The starting design was a 119-residue nanobody directed against a plasmid stabilization protein from Campylobacter. All structures and outcomes described here were computed, so every change in binding is a prediction rather than a measurement.

Target sequence: MKIIQSPRFVKEINTILSFIAQDSKTRARTFKDELLMQSKDLANMPFRFRKSITSDNDNVRDFIFKGYVIPFLIQDDTITVLGIYKENEWKS

Starting nanobody: EVQLVESGGGVVQPGGSLRLSCAASGSPYEVLLAAWYRQAPGKQRELVALIFEDGITRSADSVKGRFTISRVNAKDTVYLQMNSLRPEDTALYYCYMTFERRRRFKDYWGQGTLVTVSS

A model of the two together, with the target as the first chain:
Amino acid sequence: MKIIQSPRFVKEINTILSFIAQDSKTRARTFKDELLMQSKDLANMPFRFRKSITSDNDNVRDFIFKGYVIPFLIQDDTITVLGIYKENEWKS
Amino acid sequence: EVQLVESGGGVVQPGGSLRLSCAASGSPYEVLLAAWYRQAPGKQRELVALIFEDGITRSADSVKGRFTISRVNAKDTVYLQMNSLRPEDTALYYCYMTFERRRRFKDYWGQGTLVTVSS
Repeated sequence: MKIIQSPRFVKEINTILSFIAQDSKTRARTFKDELLMQSKDLANMPFRFRKSITSDNDNVRDFIFKGYVIPFLIQDDTITVLGIYKENEWKS
Repeated sequence: EVQLVESGGGVVQPGGSLRLSCAASGSPYEVLLAAWYRQAPGKQRELVALIFEDGITRSADSVKGRFTISRVNAKDTVYLQMNSLRPEDTALYYCYMTFERRRRFKDYWGQGTLVTVSS
């Protein structure tokens, strides 16, 4: 399984990392390292993750990490990480 | 309901070029990513190239430098320029798109357009 990070995910994670880094650069690095390490497990049995209840696409699943939702697309041998956002969205 | 319509397939000699088109109809939503996949008889479908909403692309190693995915200002049309075609590029080529609105994802596949590269 190949893992591809979308530009949207990169933009959103960088925003989150910048916010954490205002408190602690070490904590931001740890957050990133842990996220990357756990995201490699997405390639192992990716269909065990929860489907979005509003998706017509059974191939989009949510990975929950430290209160963030990380949707990812499973197509054949490829996983595309689509974004990262807070589980309880304050905007709508 | 979105329909993806592929065109541009055909028969071409080795070393030739083809341009595939994929037009989306019926969707008011943003295309999050678009891609071309291909499937040769008896083989698993494989990703050929993809393009994200910001124009960044990725291509399979087997077509890198020969195939270019692109999109025009009308966000509902995606192209695959195929140069230096080889017999092993012979396959049914499928357009794929993922649409997104408010964190809801919908994807669609075209019916495929056949590319045959033969000497």

Residues are numbered sequentially along each chain, not by an antibody scheme. The nanobody's CDR2 lay against the target's N-terminal region, with Phe52 covering target Ile4, Ser6, Pro7 and Thr80. Binder Glu53 and Glu100 formed salt bridges with target Arg8. The rest of CDR3 reached target Glu12, the loop from Thr54 to Asn57 and a hydrophobic patch around Leu82, while framework Arg45 paired with target Asp76. Each trial was compared with the baseline, the best design up to that point.

Trial 1 made the mutation L50Y in CDR2, where the leucine only grazed target Ile4. Predicted affinity was lower, and the variant could not be placed reliably on the target. The larger ring may have been hard to accommodate.

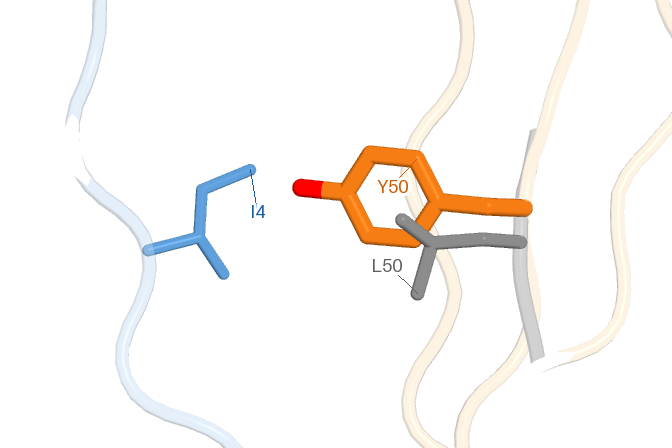
L50Y beside target Ile4, with the old side chain in gray, the new one in orange and the target in blue. Throughout, dashed lines are the polar contacts of just the one model drawn; the text goes by what most predictions agree on, which may be fewer bonds.

Trial 2 combined Y96L+K106R in CDR3. Tyr96 had rested on target Leu73 and Gln75, and Lys106 had brushed target Asp56. Predicted affinity was essentially unchanged. Leu96 kept only the Gln75 contact, while Arg106 formed a salt bridge with Asp56. A loss and a gain may have cancelled, or neither may have mattered much.

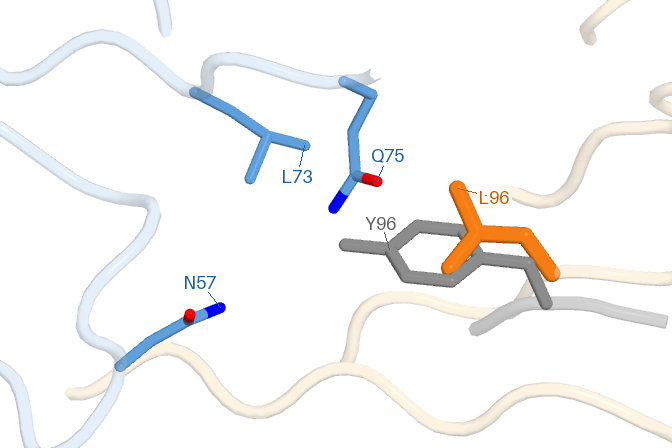
Y96L with target Asn57, Leu73 and Gln75.

Trial 3 paired I56V+R103F. Ile56, in CDR2, lay against target Pro7. Arg103, in CDR3, formed a salt bridge with target Glu12 and leaned on Tyr85, though it also sat near the target's positive Arg8 and Lys91. The calculation disfavored the pair and gave no dependable binding mode. Losing the salt bridge was a plausible cause, but the two mutations could not be separated.

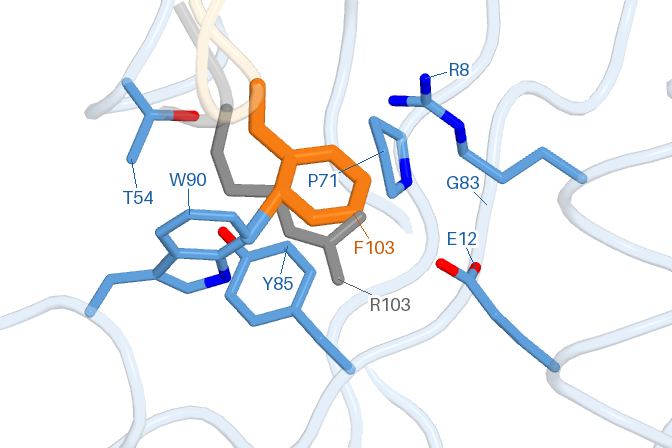
R103F among target residues including Arg8, Glu12 and Tyr85.

Trial 4 tested R103Y alone, replacing the same arginine at target Glu12 and Tyr85. The modelled interface deteriorated, and the nanobody's placement was uncertain. Pairing with Glu12 was probably worth more than relief from the nearby like charges.

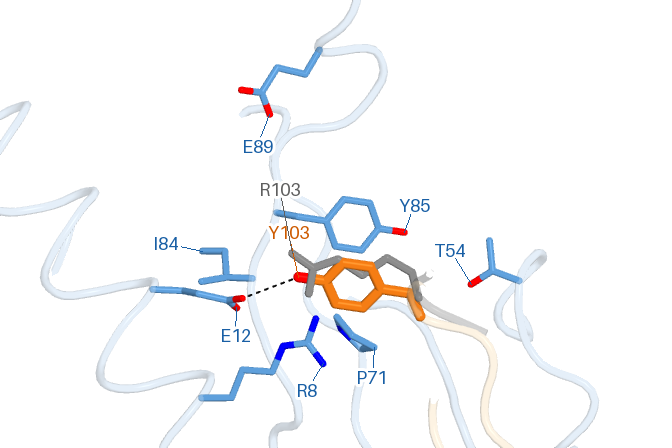
R103Y with target Arg8, Glu12, Tyr85 and their neighbors.

In trial 5, I56L altered the branching of the side chain resting on target Pro7. The calculation was indifferent to it. Leucine made the same contact, suggesting that an exact shape was not required there.

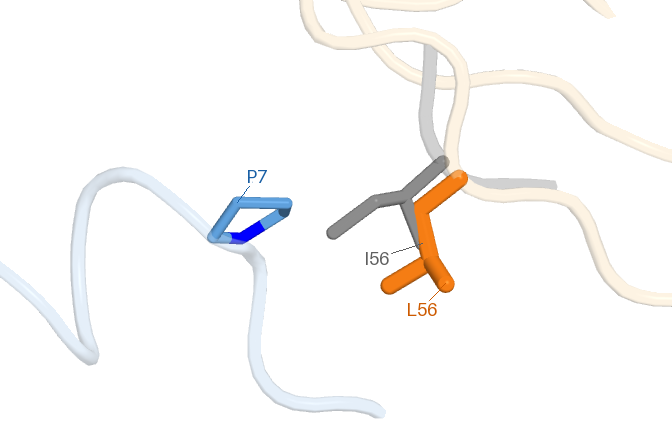
I56L next to target Pro7.

Trial 6 introduced F105Y+D107N in CDR3. Phe105 covered target Val60, Pro71 and Leu82 and made a backbone hydrogen bond to Ser55, while Asp107 hydrogen-bonded to target Asn57. Predicted affinity was higher, and the double mutant became the baseline. Tyr105 covered the same patch, without the Ser55 bond in this model, and Asn107 both bonded to Asn57 and lay against it. The closer contact may have helped, but neither mutation could be credited alone.

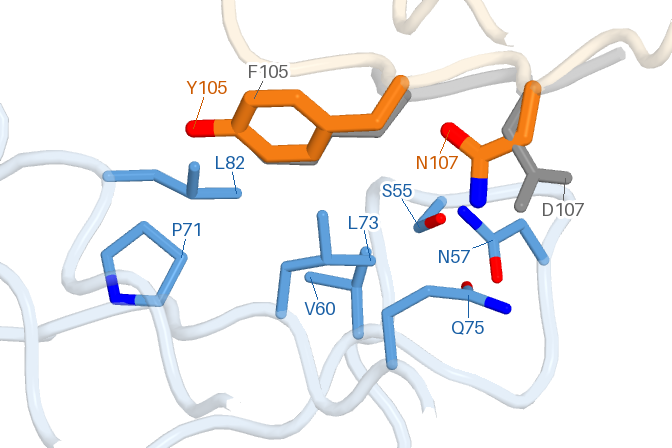
F105Y+D107N with target residues including Ser55, Asn57, Val60, Pro71 and Leu82.

Trial 7, Y105T, removed the ring lying over target Val60, Pro71 and Leu82. The modelled interface deteriorated sharply, leaving no trustworthy arrangement of the two proteins. Threonine was probably too small to cover this hydrophobic surface.

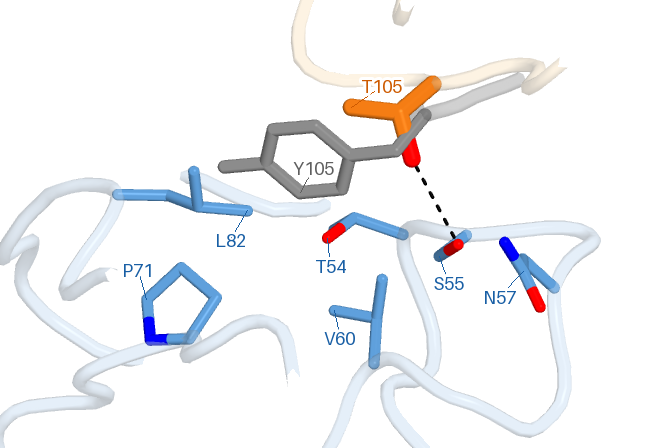
Y105T near target Val60, Pro71 and Leu82.

Trial 8 placed L33R in CDR1, where the leucine lightly touched target Leu73, Thr80 and Leu82. It was strongly disfavored by the calculation, which found no convincing fit. A long, charged side chain probably suited this largely nonpolar spot poorly, since burying a charge without a partner is costly.

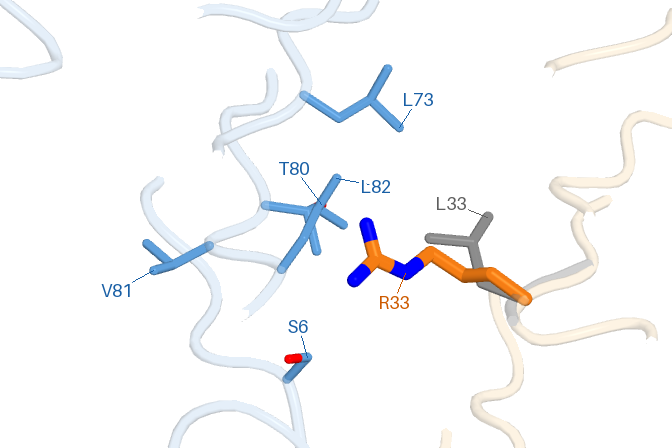
L33R laid onto the earlier design's pose, near target Leu73, Thr80 and Leu82.

Trial 9 made N107E, replacing the asparagine bonded to target Asn57. Predicted affinity stayed about level. The glutamate kept that bond and added others to target Asn59 and Gln75, but framework Tyr37 lost its contact with Gln75. Extra hydrogen bonds need not bring a net gain, because polar groups must give up water to form them.

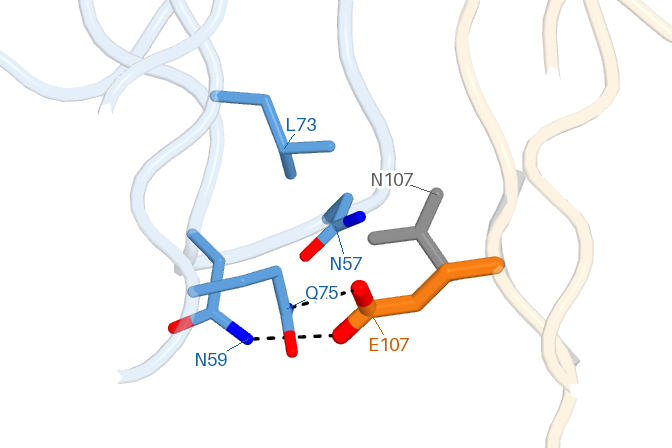
N107E with target Asn57, Asn59, Leu73 and Gln75.

Trial 10 returned to R103Y on the newer baseline, where the arginine still met target Glu12 and Tyr85 and also made a backbone hydrogen bond to Thr54. The mutation lowered predicted affinity. Tyrosine kept the Thr54 and Tyr85 contacts and hydrogen-bonded to Glu12, but a neutral hydroxyl was apparently a poor substitute for a positive charge.

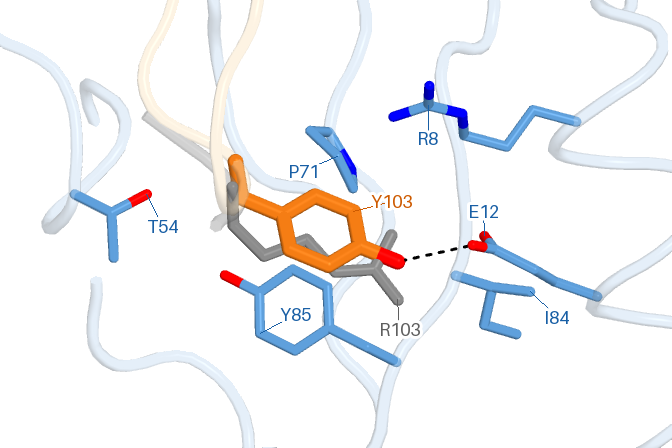
R103Y with target residues including Glu12, Thr54 and Tyr85.

Trial 11 changed the adjacent CDR3 position with R104N. This arginine lay against target Thr54 and formed a salt bridge with Asp56. The modelled interface improved, and the mutation was carried forward. Asparagine traded those contacts for a hydrogen bond to target Ser55. A short polar side chain may have fitted this loop better than a long, flexible one, even at the price of a salt bridge.

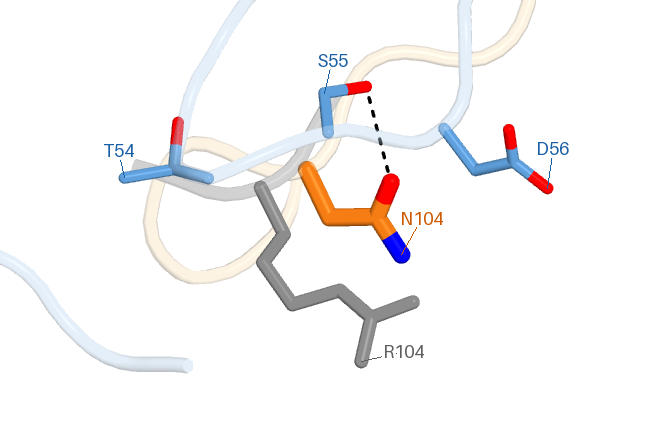
R104N beside target Thr54, Ser55 and Asp56.

Trial 12 made D54S in CDR2, where the aspartate touched target Pro7. The calculation favored it, so Ser54 joined the baseline. Serine touched the same proline, and binder Tyr96 lost its contact with target Leu73, so the contacts did not explain the gain. Removing a charge from beside a nonpolar ring may have helped.

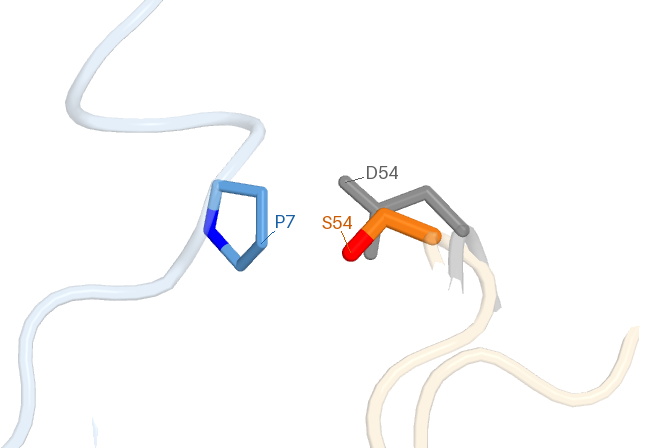
D54S next to target Pro7.

In trial 13, I56S shortened another side chain lying on target Pro7. Predicted affinity hardly moved. Serine only skimmed the proline, while binder Arg58 gained a hydrogen bond to the backbone of target Gln5, possibly compensating. The baseline kept Ile56.

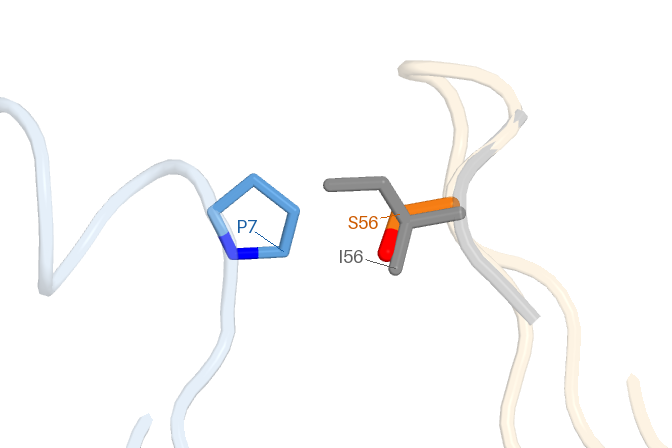
I56S beside target Pro7.

Trial 14 revisited L50Y, with the leucine still in only faint contact with target Ile4. This time predicted affinity was much lower. Tyrosine did settle against Ile4, but the framework lost contacts between Tyr37 and target Gln75, Arg45 and target Asp76, and Leu47 and target Asp77. The added bulk probably shifted the nanobody, so that a local gain cost more elsewhere.

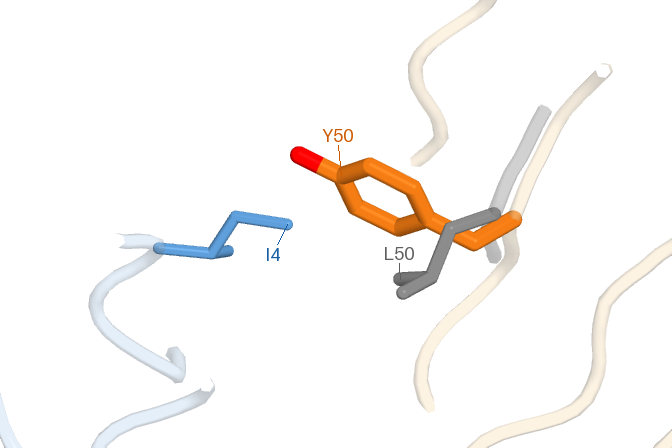
L50Y with target Ile4.

Trial 15 applied R103Y to the current baseline, in which the arginine engaged target Glu12, Thr54 and Tyr85. The modelled interface deteriorated severely. Tyrosine held on to Thr54 but lost both Glu12 and Tyr85, again suggesting that this site called for arginine's charge and reach.

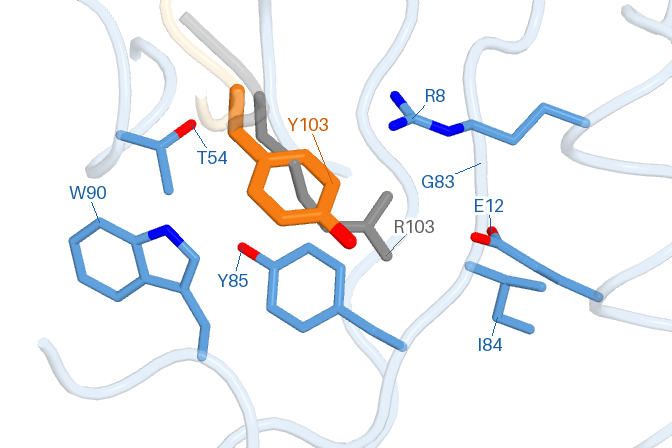
R103Y among target residues including Arg8, Glu12, Thr54 and Tyr85.

Trial 16 tested Y105S. The tyrosine now covered target Val60 and Leu82 and made backbone hydrogen bonds to Ser55 and Asn57. The calculation heavily disfavored serine and left the binding mode unresolved. Backbone bonds remain chemically possible with a small side chain, so the missing ring was the likelier cause.

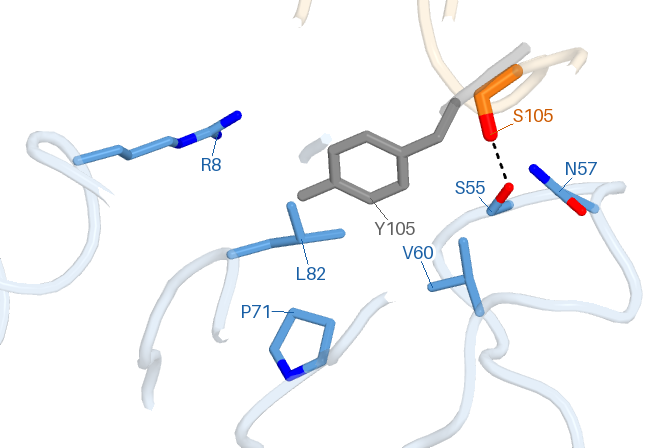
Y105S with target residues including Ser55, Asn57, Val60 and Leu82.

Trial 17, K106L, replaced a CDR3 lysine that made only glancing contact with target Asn57. Predicted affinity was lower. Leucine found no lasting partner on the target. So faint a lost contact explained little, though a positive charge may have been useful near the loop carrying target Asp56.

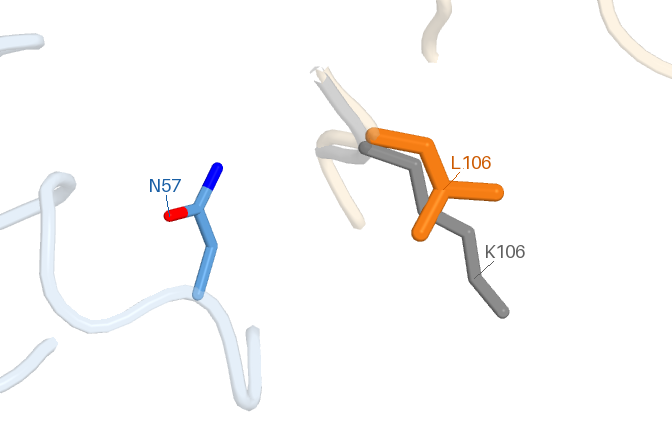
K106L near target Asn57.

Trial 18 made Y105N, again replacing the ring over target Val60 and Leu82. Predicted affinity was far lower, and no reliable complex emerged. Like threonine and serine, asparagine presumably offered too little nonpolar surface.

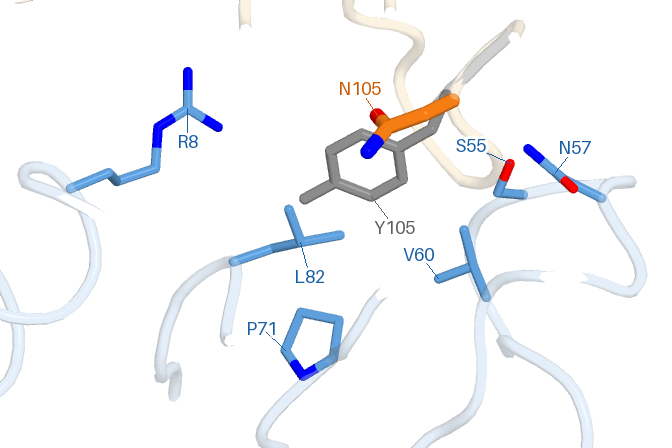
Y105N laid onto the earlier design's pose, near target Ser55, Asn57, Val60 and Leu82.

Trial 19 introduced N107S. In this baseline the asparagine only loosely approached target Asn57, Asn59, Leu73 and Gln75. The modelled interface improved, and the mutation was kept. Serine restored a hydrogen bond to Asn57, and binder Tyr96 regained its contact with target Leu73. The smaller side chain may have let this part of CDR3 sit closer.

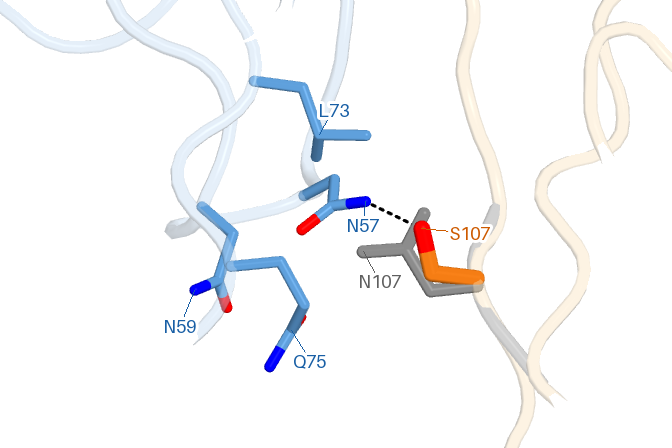
N107S with target Asn57, Asn59, Leu73 and Gln75.

That variant was the best design overall, carrying D54S+R104N+F105Y+D107S relative to the start. Its predicted affinity was far higher than the starting design's, and its interface was modelled with confidence.

Final nanobody: EVQLVESGGGVVQPGGSLRLSCAASGSPYEVLLAAWYRQAPGKQRELVALIFESGITRSADSVKGRFTISRVNAKDTVYLQMNSLRPEDTALYYCYMTFERRRNYKSYWGQGTLVTVSS

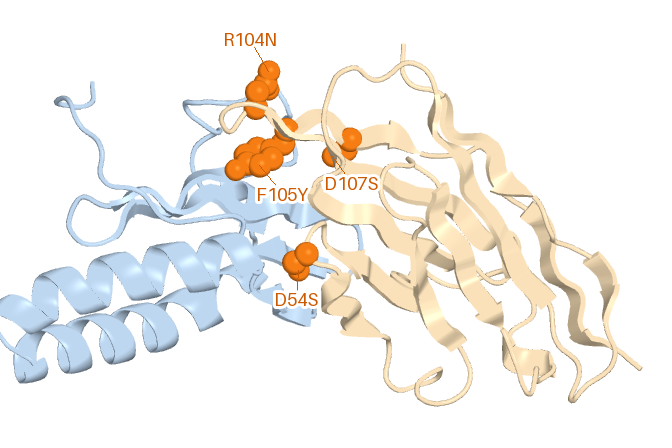
The final complex, with the target in pale blue, the binder in pale orange and the side chains that differ from the start as orange spheres.

For this target, the predictions favored a binder anchored by CDR3, with an aromatic ring at position 105 over target Val60 and Leu82 and an arginine at 103 paired with target Glu12. Around these they favored short, neutral polar side chains: Asn104 for target Ser55, Ser107 for target Asn57 and, in CDR2, Ser54 beside target Pro7. Position 56 was tolerant, accepting leucine or serine. Binder Phe52 on the target's N-terminal region, Glu100 at target Arg8 and the framework contacts with target Gln75 to Asp77 completed the modelled interface, although those binder residues were never varied. The predictions argued against small polar residues at 105, aromatics at 103, tyrosine's bulk at 50, arginine at 33 and leucine in place of Lys106.